Substitutions in a minibinder against a Salmonella histidine kinase

The target was a histidine kinase from Salmonella enterica, possibly a single domain of it: MAKISLEELLQSAVMDIYHPAQQANIDVRLQLNAHNVIRTGQPLLLSLLVRNLLDNAIRYSPQGSVVDVTLNNRSFTVRDNGPGVAPEVLTHIGERFYRPPGQSVTGSGLGLSIVRRIATLHGMTVSFGNAAEGGFEAVVRLVAKSFT

The starting minibinder had 80 residues: PSPAARAFRAELASYLAFLQETKELVRGGVAGQAEKIRRAGEREEEDMAILRLFEEMLEDYKARIAYVQEAIAQHDRENQ

The two are predicted to dock like this:
């Protein structure tokens, strides 16, 4: 466990997914509404959490979509501007080996199971759903600052 | 093969490469965490939970890779 800058974590994850996003014609944007957001965590696990959220957003979004990554003081979010997910898909999100029905074999409910488990290990909470303004959204709520 | 079929094939290939890269990161996590536990000489609950999570993730990525590899193979059979 180490001190982790959430800004650097999100910036690095966005950089890592740049090529796959470009291949899928997805615009990934990062909005830093907060700075000096520091938490204790396992660096690789937290990077994998973000990587899985971004991968899911890219794979479930139509070509030409936007993925917005936003950092706040007590949360970060990954939201696409696609159609969202059907209620029956929501009930299976996070199940191992689940393959959503439809056109894409690149979808992954498996990554959301991983996200929840990493979050639980770090005392964080994750919610998934269809955003009121449209698209699918993942919200990761950070633990309160407790290590200074 | 149609332009749409070629575009889909390229997306699958890019996704496969991304999954393979991610699997290698997870494999490094397993090795690094196992070494940390070995050097500590004590099996703390938190350290073991991290190792188990990396190990489960590794199996999950192997399964995803196998699935995408089969999807590519099926696509190639249908579009030869």
């Amino acid at each position: 466990m180490a001190k982790i800058s959430l800004e650097e974590l999100l910036q690095s994850a966005v950089m890592d997914i740049y090529h796959p996003a470009q291949q899928a014609n997805i615009d990934v944007r990062l909005q830093l509404n907060a700075h000096n957001v520091i938490r204790t965590g396992q660096p690789l696990l937290l990077s994998l959490l973000v990587r899985n959220l971004l991968d899911n957003a890219i794979r479930y979004s139509p070509q030409g979509s936007v993925v917005d990554v936003t950092l706040n003081n007590r949360s970060f979010t990954v939201r696409d501007n696609g159609p969202g997910v059907a209620p029956e898909v929501l009930t299976h999100i996070g199940e191992r080996f689940y393959r959503p029905p439809g056109q894409s074999v690149t979808g992954s409910g498996l990554g959301l199971s991983i996200v929840r488990r990493i979050a639980t290990l770090h005392g964080m909470t994750v919610s998934f759903g269809n955003a009121a303004e449209g698209g699918f959204e993942a919200v990761v709520r950070l633990v309160a600052k407790s290590f200074t | 093969p149609s332009p749409a079929a070629r575009a889909f094939r390229a997306e699958l290939a890019s996704y496969l490469a991304f999954l393979q890269e991610t699997k290698e990161l997870v494999r490094g996590g397993v090795a690094g965490q196992a070494e940390k536990i070995r050097r500590a000489g004590e099996r703390e609950e938190e350290d073991m939970a991290i190792l188990r999570l990396f190990e489960e993730m590794l199996e999950d990525y192997k399964a995803r890779i196998a699935y995408v590899q089969e999807a590519i193979a099926q696509h190639d059979r249908e579009n030869q």

No affinity was measured here; every structure and outcome is a computed prediction.

1. Glu21→Ser and Leu53→Asp, made in the starting design, sent computed binding sharply down. Leu53, on the binder's second helix, had nestled against target Leu45, Arg117 and Ile118, whereas aspartate offered only a salt bridge to Arg117. Ser21, on the first helix, gained a hydrogen bond to target Arg51. Putting a charge on a largely hydrophobic patch was the likelier cost, and the start remained the baseline.

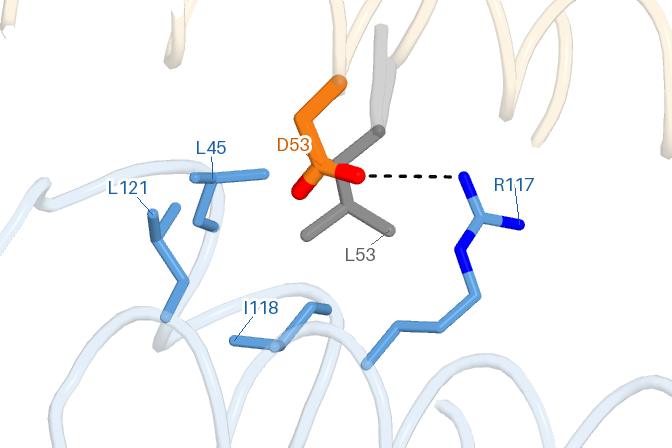
Leu53→Asp, with the old side chain gray, the new one orange, and target Leu45, Arg117, Ile118 and Leu121 blue. Only one of the repeated predictions is pictured each time, with dashes for its possible hydrogen bonds; the discussion ignores those that don't recur across predictions.

2. With Phe8→Arg and Tyr67→Trp, the design ranked higher and became the baseline. Neither residue at position 8, early in the first helix, held a steady target contact. On the second helix, Tyr67 had rested on target Val105, while tryptophan only grazed Ser104 and Val105. These contacts did not explain the gain.

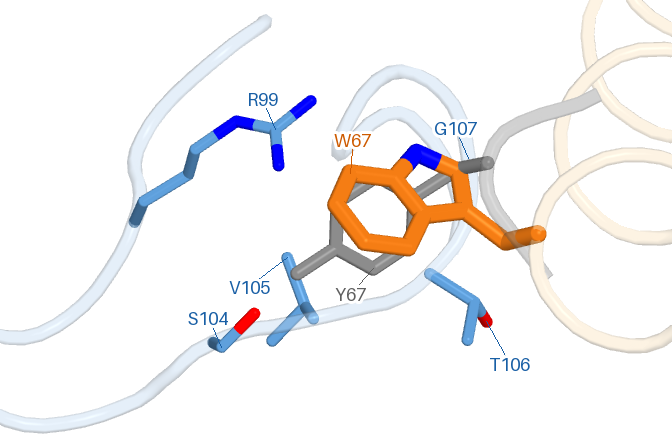
Tyr67→Trp beside target Arg99 and Ser104 through Gly107.

3. Ile50→Trp and Leu53→Gln were predicted to destabilize the complex greatly. On the second helix, Ile50 had met target Leu45 and Leu121; tryptophan left Leu45 and spread over Ile114, Arg117, Ile118 and Leu121. Gln53 hydrogen-bonded to target Arg117, and the binder shifted. Extra bulk at 50, polarity at 53, or both may have spoiled the fit.

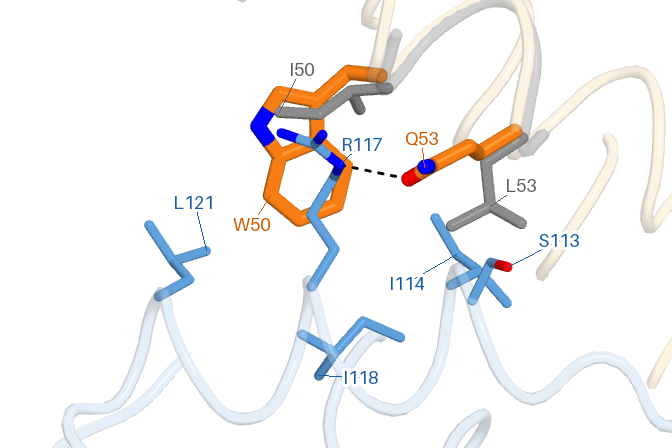
Ile50→Trp and Leu53→Gln near target Ile114, Arg117, Ile118 and Leu121, with the old binder overlaid on the new pose.

4. Phe54→Ile and Ala63→Ser, both on the second helix, left the ranking about the same. Isoleucine covered target Leu44 and Leu45 as phenylalanine had, suggesting that these leucines did not need an aromatic partner. Ser63 gave up alanine's contact with target Gly107. The baseline was kept.

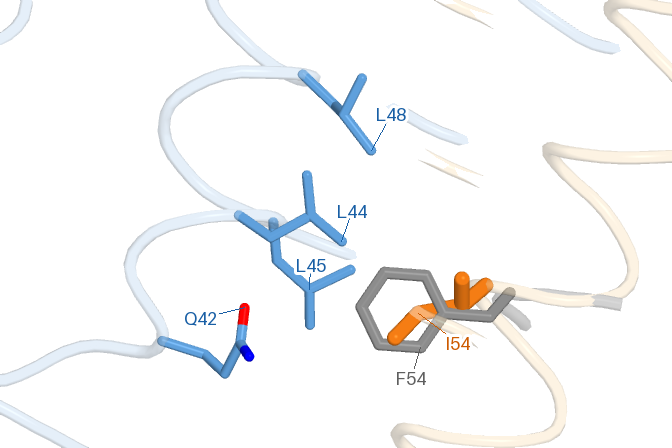
Phe54→Ile with target Gln42, Leu44, Leu45 and Leu48.

5. Ala10→Glu with Phe54→Met came out level with the baseline and was not adopted. Binder position 10 merely brushed target Gln23 either way. Methionine, flexible and hydrophobic, preserved the contacts with target Leu44 and Leu45 and also reached Gln42.

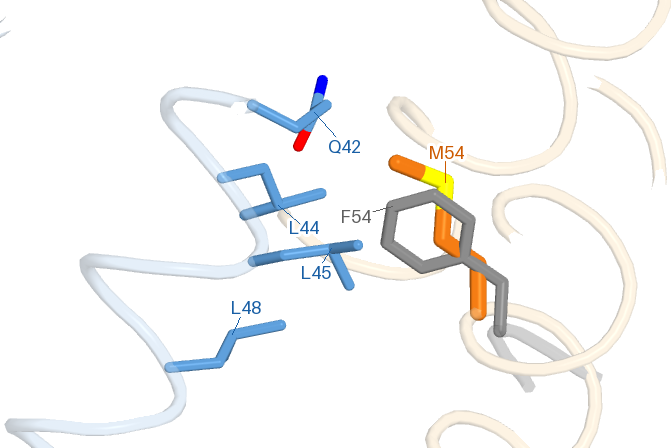
Phe54→Met with target Gln42, Leu44, Leu45 and Leu48.

6. Phe18→Tyr and Gly29→Leu, on the first helix, came out far behind in the prediction. Tyrosine retained phenylalanine's contacts with target Ile17, Pro20 and Arg51 and added Asp16. Where Gly29 had hardly reached target Leu44, leucine pressed against Leu44 and Leu45, and binder Phe54 lost its Leu44 contact. Crowding by Leu29 was plausible, though not isolated.

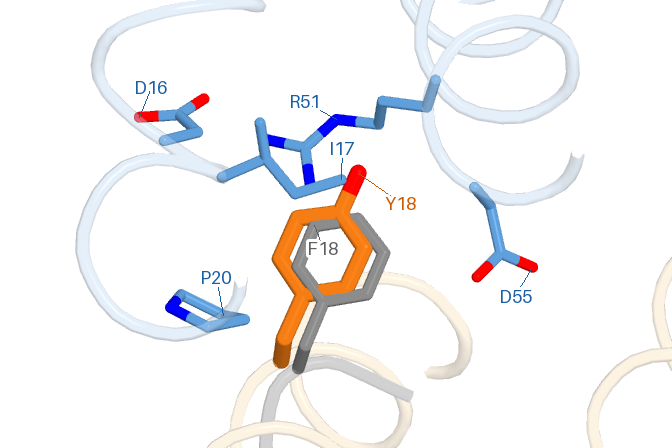
Phe18→Tyr among target Asp16, Ile17, Pro20, Arg51 and Asp55.

7. After Phe18→Trp and Leu19→Phe, computed binding hardly moved, and the baseline stood. The larger ring at 18 still lay against target Ile17, Pro20 and Arg51, and extended to Asp16. Phe19 made fuller contact with target Asp55 than leucine had, but binder Tyr15 lost its hydrogen bond to that aspartate. Gains and losses may have cancelled.

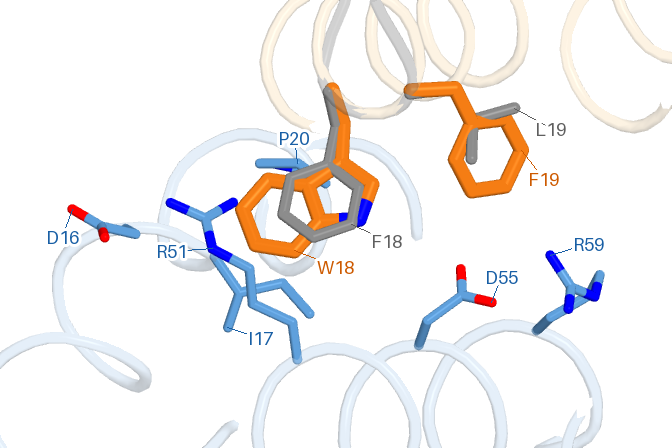
Phe18→Trp and Leu19→Phe near target Asp16, Ile17, Pro20, Arg51 and Asp55.

8. Ala10→Leu and Phe54→Asp ranked far lower. Leu10 had no lasting target contact. The binder took a different pose, with position 54 leaving target Leu44 and Leu45 for a salt bridge to Arg99, a hydrogen bond to Ser108 and contact with Leu110. A carboxylate probably could not sit comfortably against the original leucines.

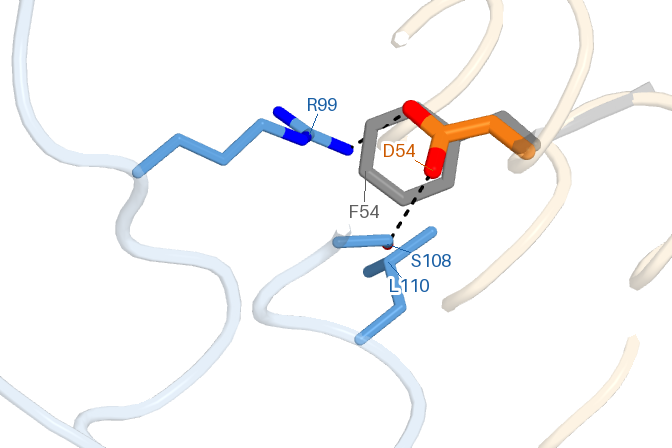
Phe54→Asp with target Arg99, Ser108 and Leu110, the old binder overlaid on the new pose.

9. Glu55→Leu and Arg64→Glu, on the second helix, came out ahead in the prediction, and both entered the baseline. Binder position 55 had no steady contact before or after. Arg64 had bonded to target Asn52 and Asp55. In a shifted pose, glutamate instead formed a salt bridge with target Arg99, hydrogen-bonded to the backbone and side chain of Ser108, and leaned on Leu110. Binder Glu21 also gained a salt bridge to target Arg51. The new seating against the Ser108 loop probably accounted for the improvement.

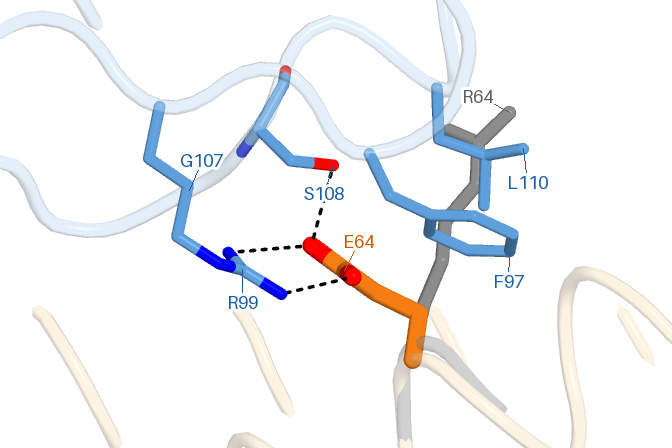
Arg64→Glu with target Phe97, Arg99, Ser108 and Leu110, the old binder overlaid on the new pose.

10. Glu21→Gln and Glu46→Lys made no appreciable difference to the ranking and were not kept. Gln21 replaced the salt bridge to target Arg51 with a hydrogen bond. On the second helix, Lys46 touched target Met1 just as glutamate had. Neither negative charge appeared essential.

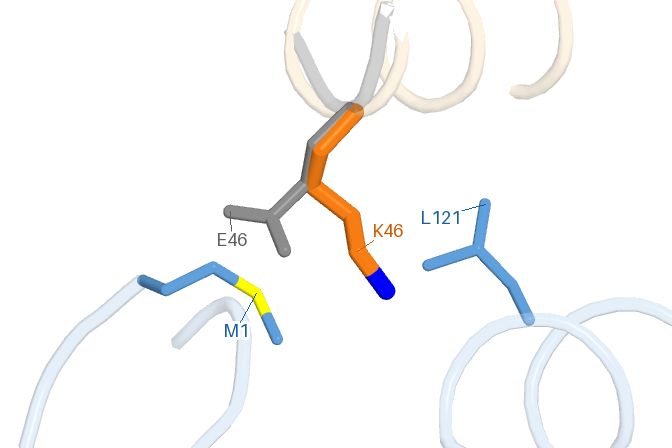
Glu46→Lys beside target Met1 and Leu121.

11. Ile50→Ser with Asp60→Ile was far inferior by the score. Serine traded isoleucine's packing against target Met1, Gln42 and Leu121 for a hydrogen bond to the Met1 backbone. Farther along the second helix, Asp60 had formed salt bridges with target Arg96 and Arg117 and touched Phe97 and Leu110; isoleucine simply lay against Arg117. The pose shifted. Lost charge pairing and lost hydrophobic contact could both have contributed.

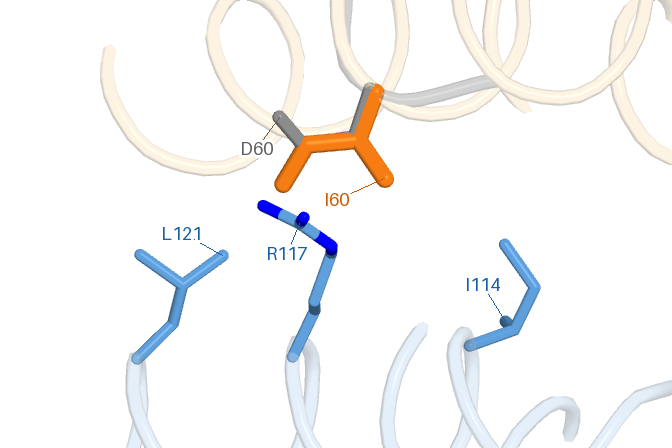
Asp60→Ile with target Ile114, Arg117 and Leu121, the old binder overlaid on the new pose.

12. Arg8→Gln and Phe18→Tyr left computed binding essentially unchanged, so the baseline stayed. Binder position 8 remained at the fringe. Tyrosine kept the ring's contacts with target Arg51 and Asp55 and added a hydrogen bond to Asn52. Its tolerance here pointed toward Leu29 as the trouble in trial 6, although the pose had since changed.

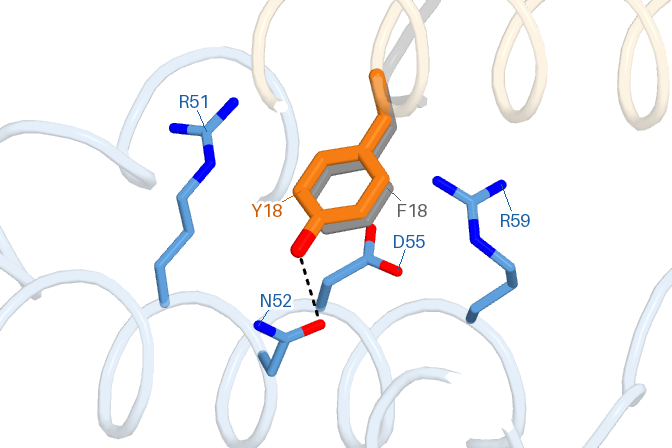
Phe18→Tyr among target Arg51, Asn52, Asp55 and Arg59.

13. Computed binding went down with Phe18→Asp and Ile50→Leu. Leucine preserved the contacts with target Met1, Gln42 and Leu121, but Asp18 lost the ring's hold on target Arg51 and Asp55. Binder Glu21 and Thr22 also lost their bonds to that arginine. Removing the ring, which may have supported these neighbors, was the more likely cause.

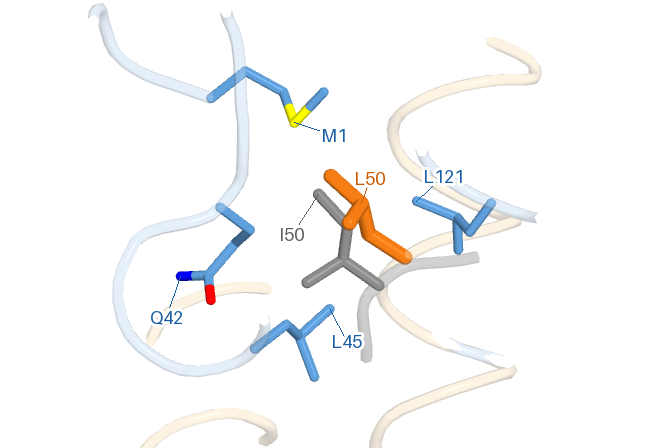
Ile50→Leu with target Met1, Gln42, Leu45 and Leu121.

14. Leu25→Tyr and Ile50→Val roughly tied with the baseline and did not replace it. On the first helix, Tyr25 kept leucine's contact with target Arg51 but lost Leu48. The smaller Val50 retained target Gln42 while giving up Met1 and Leu121. A new hydrogen bond from binder Ser14 to target Arg59 may have offset these losses.

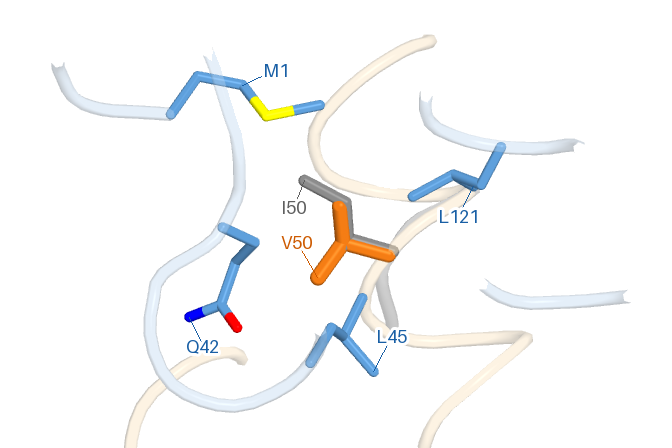
Ile50→Val with target Met1, Gln42, Leu45 and Leu121.

15. With Glu46→Tyr and Glu64→Gln, the ranking held steady, as did the baseline. Tyr46 stayed on target Met1 and also reached Leu121, hydrogen-bonding to its backbone. Gln64 lost the salt bridge to target Arg99 but kept a hydrogen bond to Ser108 and contact with Leu110. The salt bridge therefore seemed dispensable, unless the new contacts compensated.

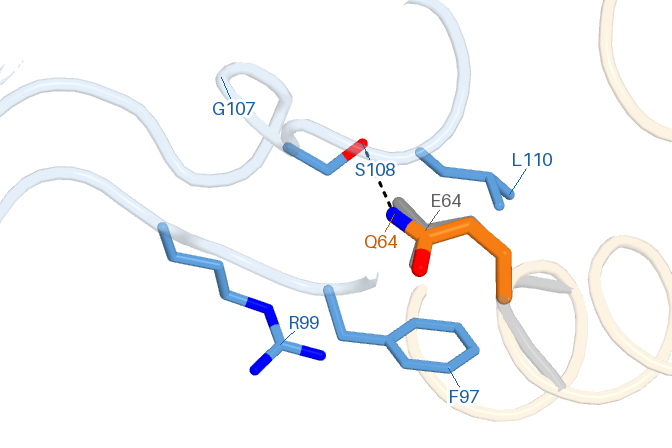
Glu64→Gln near target Phe97, Arg99, Ser108 and Leu110.

16. Arg8→Val and Leu53→Tyr were predicted to destabilize the complex severely. Val8 settled against target Val105, which arginine had only skimmed. Tyr53 kept target Arg117 and Leu121 but lost Leu45 and Ile118, while binder Met57 lost target Leu48. Taken with aspartate and glutamine earlier, this suggested that position 53 needed leucine's compact, nonpolar shape, though it was never changed alone.

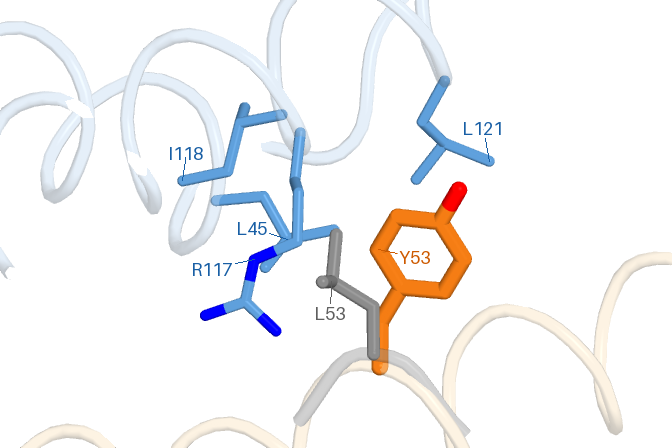
Leu53→Tyr among target Leu45, Arg117, Ile118 and Leu121.

17. Glu46→Ala and Glu64→Arg fell far behind in the prediction. Ala46 no longer reached target Met1. Arg64 abandoned target Arg99, Ser108 and Leu110 and returned to Asn52 and Asp55; the pose shifted, and binder Glu21 lost its salt bridge to target Arg51. Since position 46 had tolerated lysine and tyrosine, arginine was the stronger suspect, although both of those had kept the Met1 contact.

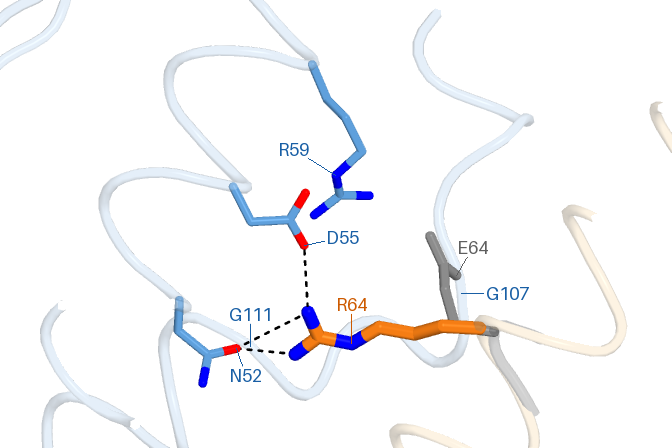
Glu64→Arg with target Asn52, Asp55, Arg59 and Gly107, the old binder overlaid on the new pose.

The best design came from trial 9 and carried Phe8→Arg, Glu55→Leu, Arg64→Glu and Tyr67→Trp. It ranked far higher than the start, with a confidently predicted interface.

Final sequence: PSPAARARRAELASYLAFLQETKELVRGGVAGQAEKIRRAGEREEEDMAILRLFLEMLEDYKAEIAWVQEAIAQHDRENQ

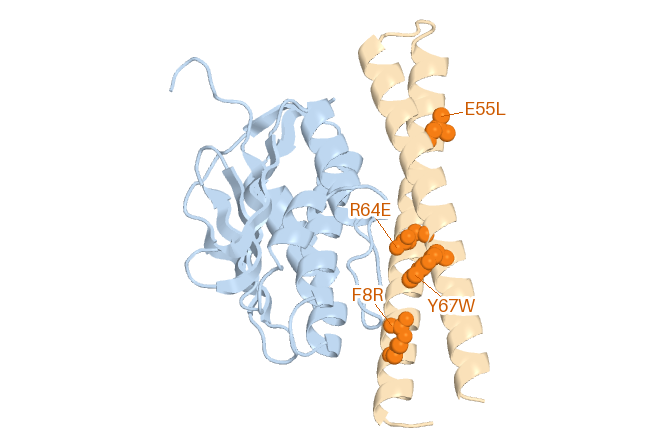
The final complex, with the target pale blue, the binder pale orange and side chains that differ from the start as orange spheres.

The predictions favored a hydrophobic face on the binder's second helix, where Ile50, Leu53, Phe54 and Met57 covered target Leu44, Leu45, Leu48, Ile114, Ile118 and Leu121. Leucine was preferred at 53, while 54 accepted isoleucine or methionine and 50 accepted valine. Beside this face they favored polar partners: Asp60 for target Arg96 and Arg117, and glutamate or glutamine at 64 for target Ser108. On the first helix, they favored an aromatic ring at 18, with hydrogen-bonding residues at 21 and 22 facing target Arg51.

Because substitutions came in pairs, the cautions remain inferences. The predictions disfavored designs with aspartate at binder position 18, 53 or 54, glutamine or tyrosine at 53, tryptophan or serine at 50, leucine at 29, isoleucine at 60, or arginine at 64.